Q: The target is the 3-isopropylmalate dehydratase small subunit from Halobacteria.

Target sequence: MAFEGTAHTFGDDVNTDYITPSDYFGLPYEEIATHLFEPIDPDFSARFEPGDVVVAGENFGSGSSRETAPKALAVAGVSVVVAESFARLFYRNGIAIGLPVVTCPGVTDAVSQGDTVSVDLGGQTLTNLTTGETLSTEPMPAEIRSIFDAGGLLAHYEQHPDGLTLD

Starting binder: HRPRRLRRRLNRPLRRLREHARTIQDAANVFLDGLEDFGEIIREIREEGDDDDDDEEVEEEIEEGREVFREFKREFREEFGEVVERERQ

Predicted starting complex, target first:
Amino acid sequence: MAFEGTAHTFGDDVNTDYITPSDYFGLPYEEIATHLFEPIDPDFSARFEPGDVVVAGENFGSGSSRETAPKALAVAGVSVVVAESFARLFYRNGIAIGLPVVTCPGVTDAVSQGDTVSVDLGGQTLTNLTTGETLSTEPMPAEIRSIFDAGGLLAHYEQHPDGLTLD
Amino acid sequence: HRPRRLRRRLNRPLRRLREHARTIQDAANVFLDGLEDFGEIIREIREEGDDDDDDEEVEEEIEEGREVFREFKREFREEFGEVVERERQ
């Protein structure tokens, strides 16, 4: 499974208040999704296209244990989030809702704002199509890939009604 | 024996799922705890086998661990269905 889109880059320690500003909590996710990253990138929504990629540094998604930020990113059409590292609860919530989250050492040095990137979950690569550079992403267990392929844990459960196991 | 230890470790997340999980997010965390436990045991089998173990013994122990984890996944799915029904009410 591969994703291709324009990279929107961020730095280290992007917490959930920067991803989904609390001013909009309680609104429908479709509306929250139009305000992503406002405190640190007020032009994000204007340039973002569904299918695009978020690239970030260390500790992406710190702060809140709620699924608001990963869900809003998914509703906006972010195809994959690639980071140097993730806050543990953000990573787990992404998996739970079916937002692909990929750890890729060196990604912040290899990808600039506006580059076109291709992320291949099965091949475990990120290719910067603008520069030609290819990086290895961290391995992803087959069970997690299966969850992303289905669109989240609930979707996986509904697609396998006869007791099929996560593989 | 490492697969037996994995089976015992996995009972705790399954109990949490049955007794305390109220949301899909709670259940997902249980699954991911089990997946982490499985991964650690497999890594131990591969890294901590002594020089006298042959490849056949290592592969057999890994497969036994996979069977234990498959049992966990089956039990998880059954209990997850109850979490889904509770949330839909």

A: All structures and outcomes here come from computation, with no affinity measured.

Q: Would I regret ordering the binder with L35F/G39Q?

A: Probably; predicted binding gets much worse. In the binder's second helix, F35 keeps leucine's contacts with target P141 and I144 and adds E143, which binder F31 loses. Q39 only grazes target P141. These small shifts don't explain the drop.

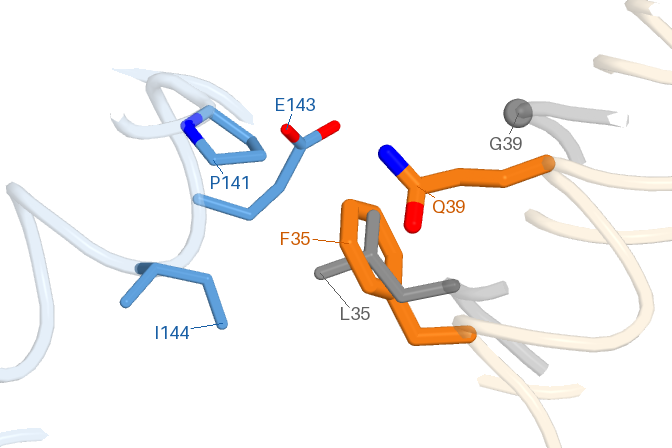
L35F/G39Q near target P141, E143 and I144, with old side chains gray, new ones orange and target residues blue. Dashes in these pictures mark polar contacts in a single prediction; the text counts only contacts that most of the models share.

Q: Compared with the starting design, does L35F/K73F bind better?

A: Yes, predicted binding improves, making this the current lead. The binder shifts, and F35 reaches target Y91 and I95 as well as P141 and I144. On the third helix, F73 trades lysine's salt bridges to target E143 and D167 for packing against E143 and H156. Binder F31 gains target I144 and L153, while binder Q25 loses its hydrogen bonds. Broader nonpolar contact may outweigh the polar losses, though neither substitution can be credited alone.

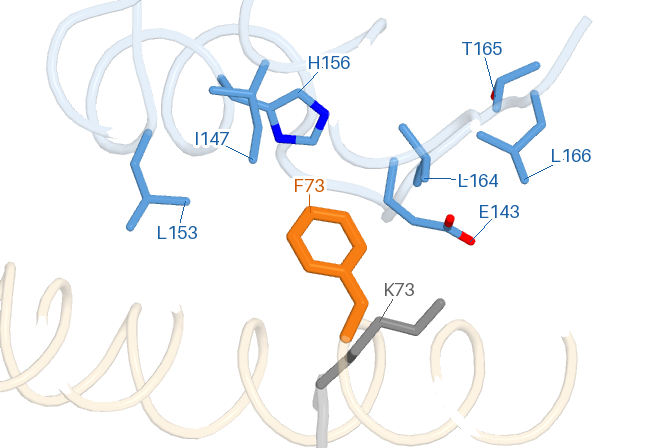
K73F amid target E143, H156 and L166.

Q: Does I24F/F73Y/G81N improve binding?

A: No, the prediction is far worse, with no reliable placement of the binder. In the current lead, I24 touches target L154, F73 meets E143 and H156, and G81 skims Y157. Each substitution adds bulk, so crowding is possible, but no new contacts can be read.

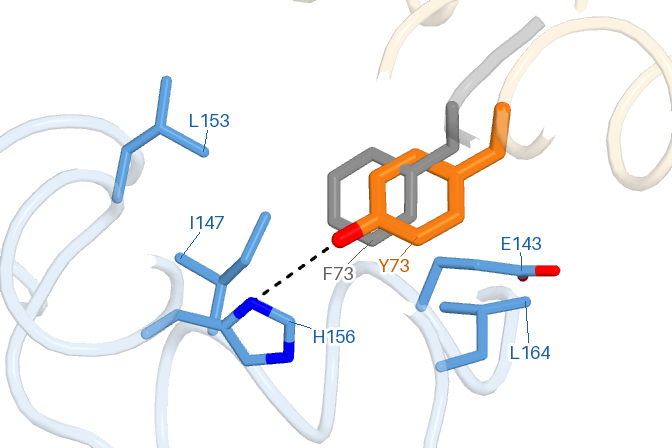
F73Y beside target E143 and H156.

Q: Is D33E/R77Y something I'd regret ordering?

A: Probably; modelled binding falls sharply. E33 keeps aspartate's charge but loses its salt bridge to target R92, suggesting that length matters. Y77 hydrogen-bonds to target H156 and keeps arginine's bond to the Y157 backbone, but lets go of H160. Either substitution could be responsible.

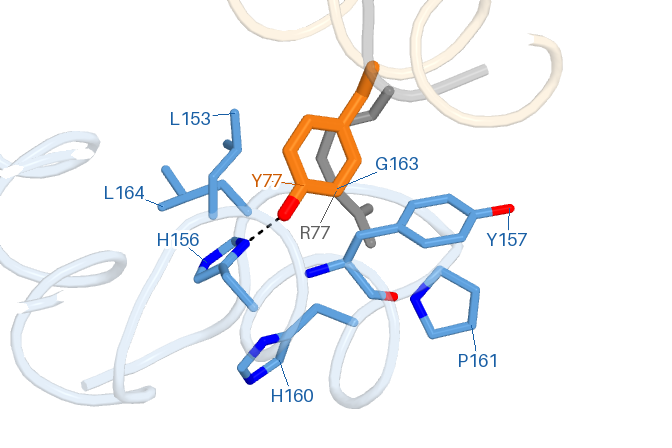
R77Y near target H156, Y157 and H160.

Q: Against the current lead, does R46Y/F73L/G81R bind better?

A: No, predicted binding declines steeply, and no dependable complex emerges. Binder R46 and G81 only brush target P139 and Y157, while F73 rests against E143 and H156. Losing that ring or crowding position 81 might hurt, but the cause is unresolved.

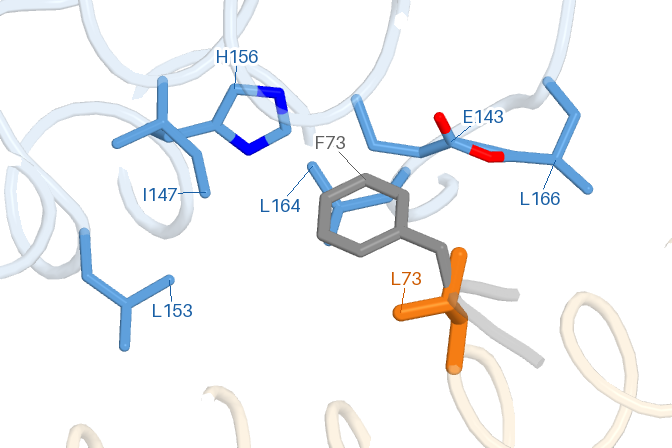
F73L beside target E143 and H156.

Q: Does F73K/R77F help?

A: No, it makes computed binding much worse. The binder shifts, and the restored K73 hardly reaches target E143. F77 lies against target L153, H156 and Y157, but its ring cannot supply arginine's backbone hydrogen bonds. Binder F31 and F35 also lose some of the packing gained with L35F/K73F.

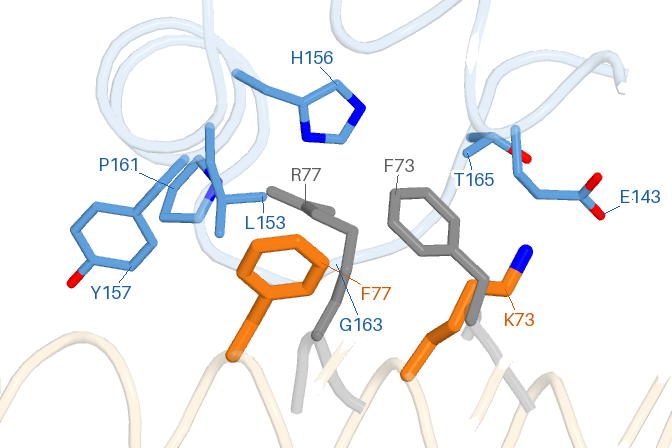
F73K/R77F near target E143, H156 and Y157.

Q: Would I regret R77W?

A: Probably; expected binding is far weaker. Tryptophan still sits against target H156 and Y157, but loses contact with H160 and the hydrogen bonds to the Y157 and H160 backbone. Binder F73 also loses target H156, and binder F80 loses L154. This single substitution suggests that arginine's flexible reach and hydrogen-bond donors suit the spot where this target helix ends.

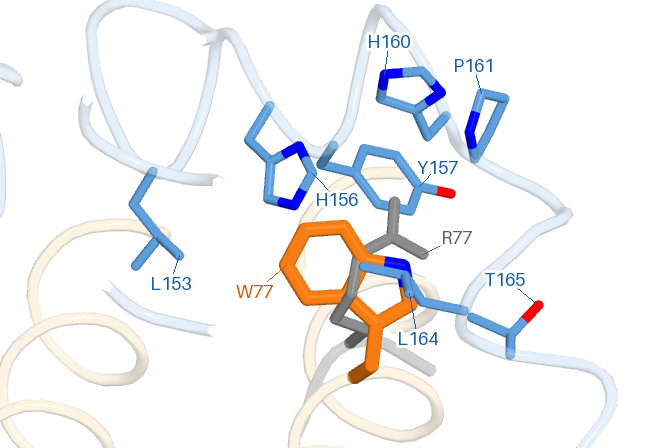
R77W near target H156, Y157 and H160.

Q: Does the I24W/N29E/R70F version outdo the current lead?

A: No, predicted binding drops a long way. W24 keeps isoleucine's contact with target L154, and E29 adds a salt bridge to target R92 while retaining the backbone hydrogen bond. F70 gives up arginine's salt bridge and packing with target E143. That loss may contribute, but the three effects can't be separated.

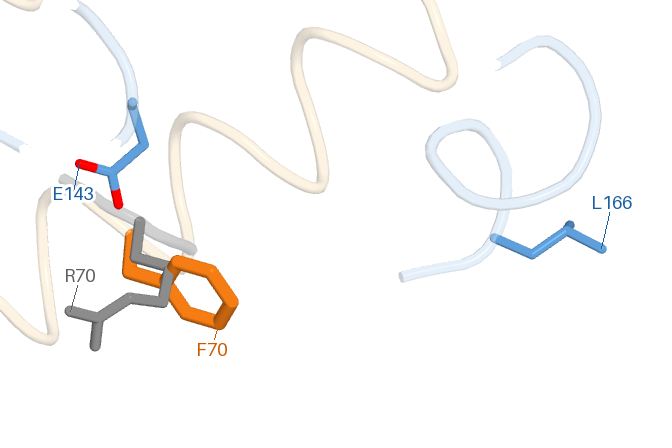
R70F near target E143 and L166.

Q: Does F38L improve binding?

A: No, it is much worse in the model. Binder F38 rests on target P141, whereas leucine makes no lasting contact. Aromatic rings stack well against proline, and the smaller side chain probably falls short.

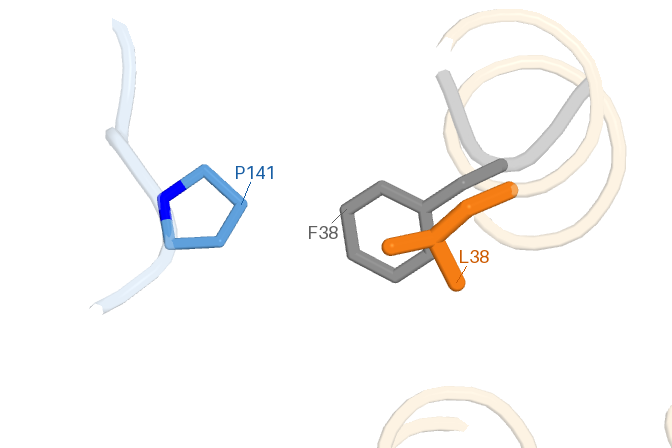
F38L beside target P141.

Q: Is D33K/R77L/G81W an order I'd regret?

A: Probably; the prediction is far worse and yields no trustworthy binding position. K33 puts a positive charge where aspartate pairs with target R92, L77 cannot make arginine's hydrogen bonds, and W81 adds bulk near target Y157. Any of these might contribute.

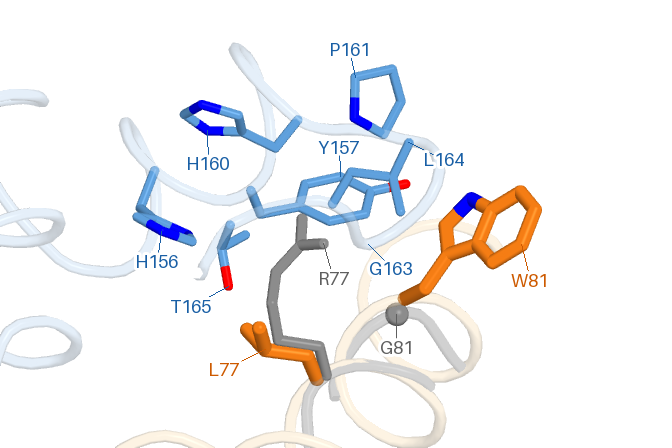
R77L/G81W near target H156, Y157 and H160.

Q: Compared with the current lead, does I24V bind better?

A: No, predicted binding is on a par, so the lead stays. The shorter valine loses isoleucine's contact with target L154, which apparently contributes little.

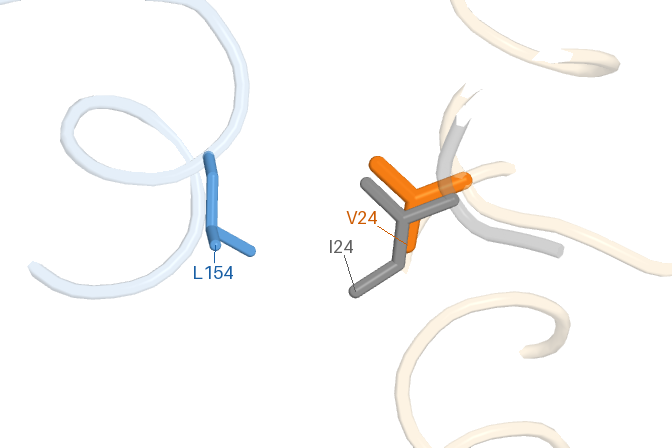
I24V beside target L154.

Q: Does I24V/D33S/F80W improve binding?

A: No, computed binding is much worse, and the binder's placement is uncertain. Since I24V alone is tolerated, suspicion falls on the other two. S33 removes the charge that pairs with target R92, and W80 may be too large for phenylalanine's seat against target L153, L154 and Y157.

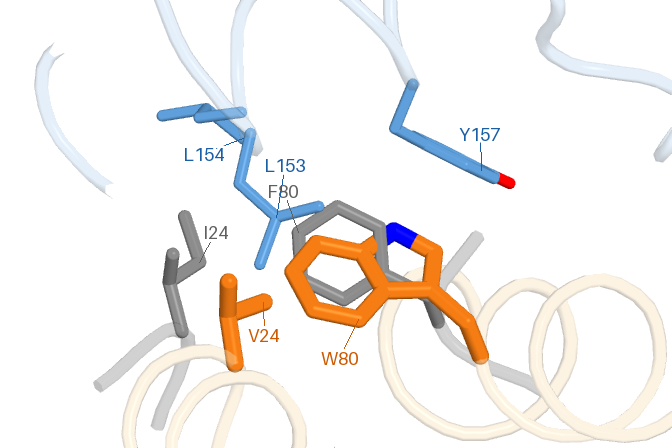
I24V/F80W near target L153, L154 and Y157.

Q: Would I regret A28Q?

A: No, it improves predicted binding and joins the current lead. Alanine, on the binder's second helix, scarcely reaches target L153, while glutamine packs against it. No new hydrogen bond appears, so the gain probably comes from the longer side chain filling a gap.

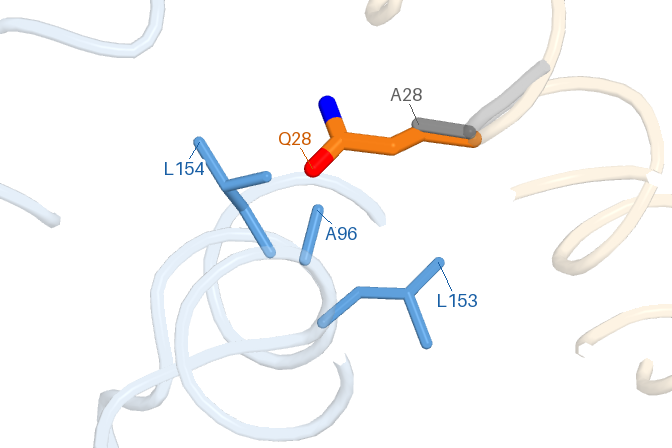
A28Q near target A96, L153 and L154.

Q: Does F35L/F73K/E87L bind better than that lead?

A: No, modelled binding declines sharply. L35 loses phenylalanine's contacts with target Y91 and I95. K73 regains a salt bridge to target E143 but leaves I147 and H156. The binder shifts, and its F31 and L32 lose nonpolar contacts too. Position 87 has no lasting target contact either way, so the result plausibly reflects removing the two phenylalanines.

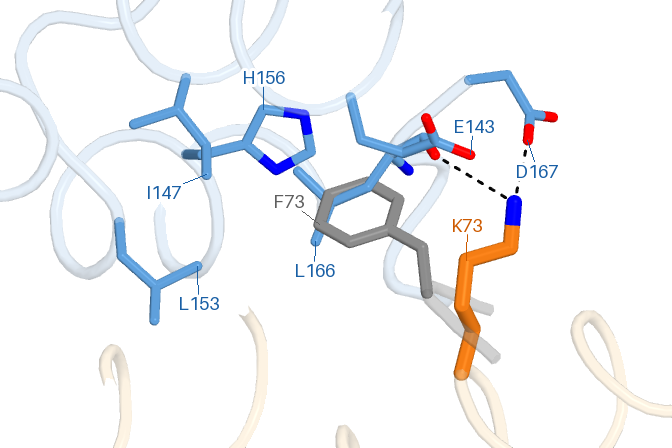
F73K amid target E143, I147, H156 and L166.

Q: Does P13L/G39Q/F69W improve binding?

A: Yes, in the prediction, and all three are kept. On the third helix, F69 touches just target E143, whereas W69 also covers P141 and I144 and hydrogen-bonds to E143. Unlike glycine, Q39 packs against and hydrogen-bonds to target Y91, a contact missing in L35F/G39Q. Position 13, in the first helix, stays off the interface. Binder D33 and R43 gain salt bridges to target R88 and E138 respectively, while binder R70 loses its bridge to E143. The credit can't be divided among the substitutions.

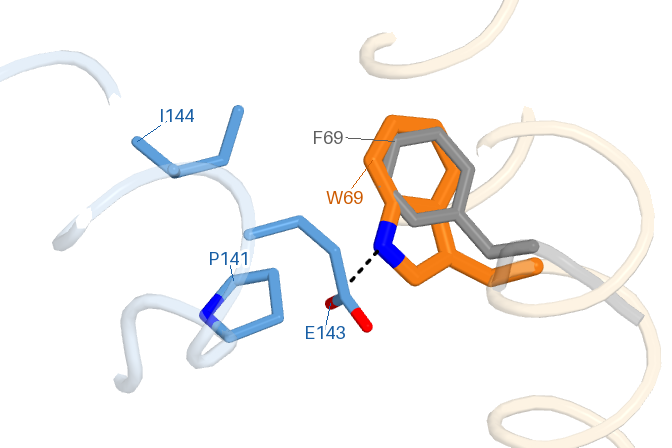
F69W against target P141, E143 and I144.

Q: Which design is best overall?

A: The one carrying P13L/A28Q/L35F/G39Q/F69W/K73F. It has a confidently modelled interface and is predicted to bind far better than the start.

Its sequence: HRPRRLRRRLNRLLRRLREHARTIQDAQNVFLDGFEDFQEIIREIREEGDDDDDDEEVEEEIEEGREVWREFFREFREEFGEVVERERQ

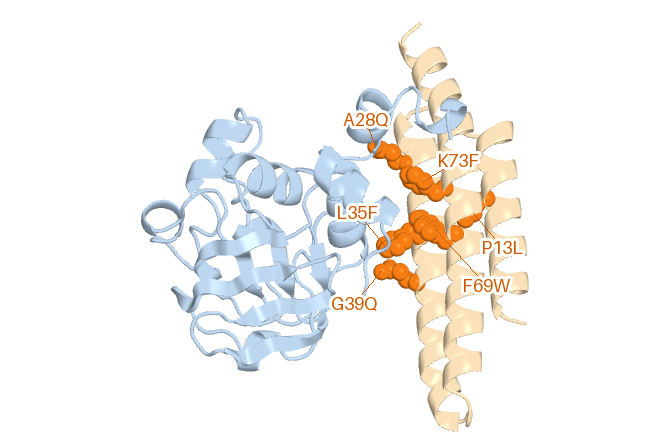
The whole final complex, with the target pale blue, the binder pale orange and side chains that differ from the start as orange spheres.

Q: What does this target want from a binder?

A: The predictions favor a broad nonpolar face across two helices. Binder F31, L32, F35, F38 and W69 cover the target patch formed by Y91, I95, P141, I144 and I147. Binder F73 meets target E143 and H156, while F76, F80, V84 and the long side chain of Q28 cover the L153, L154 and Y157 surface.

Around that face, they favor matched polar groups: acidic binder D33 and E36 opposite target R88 and R92, binder Q39 at target Y91, and binder R43 and R88 opposite target E138 and E158. Position 77 is best left as arginine, bonding to the target backbone near H160.

They argue against leucine at 38 and tryptophan at 77, each costly alone. Changing D33, replacing F73, or enlarging F80 or G81 also looks risky, though that evidence comes only from combined substitutions.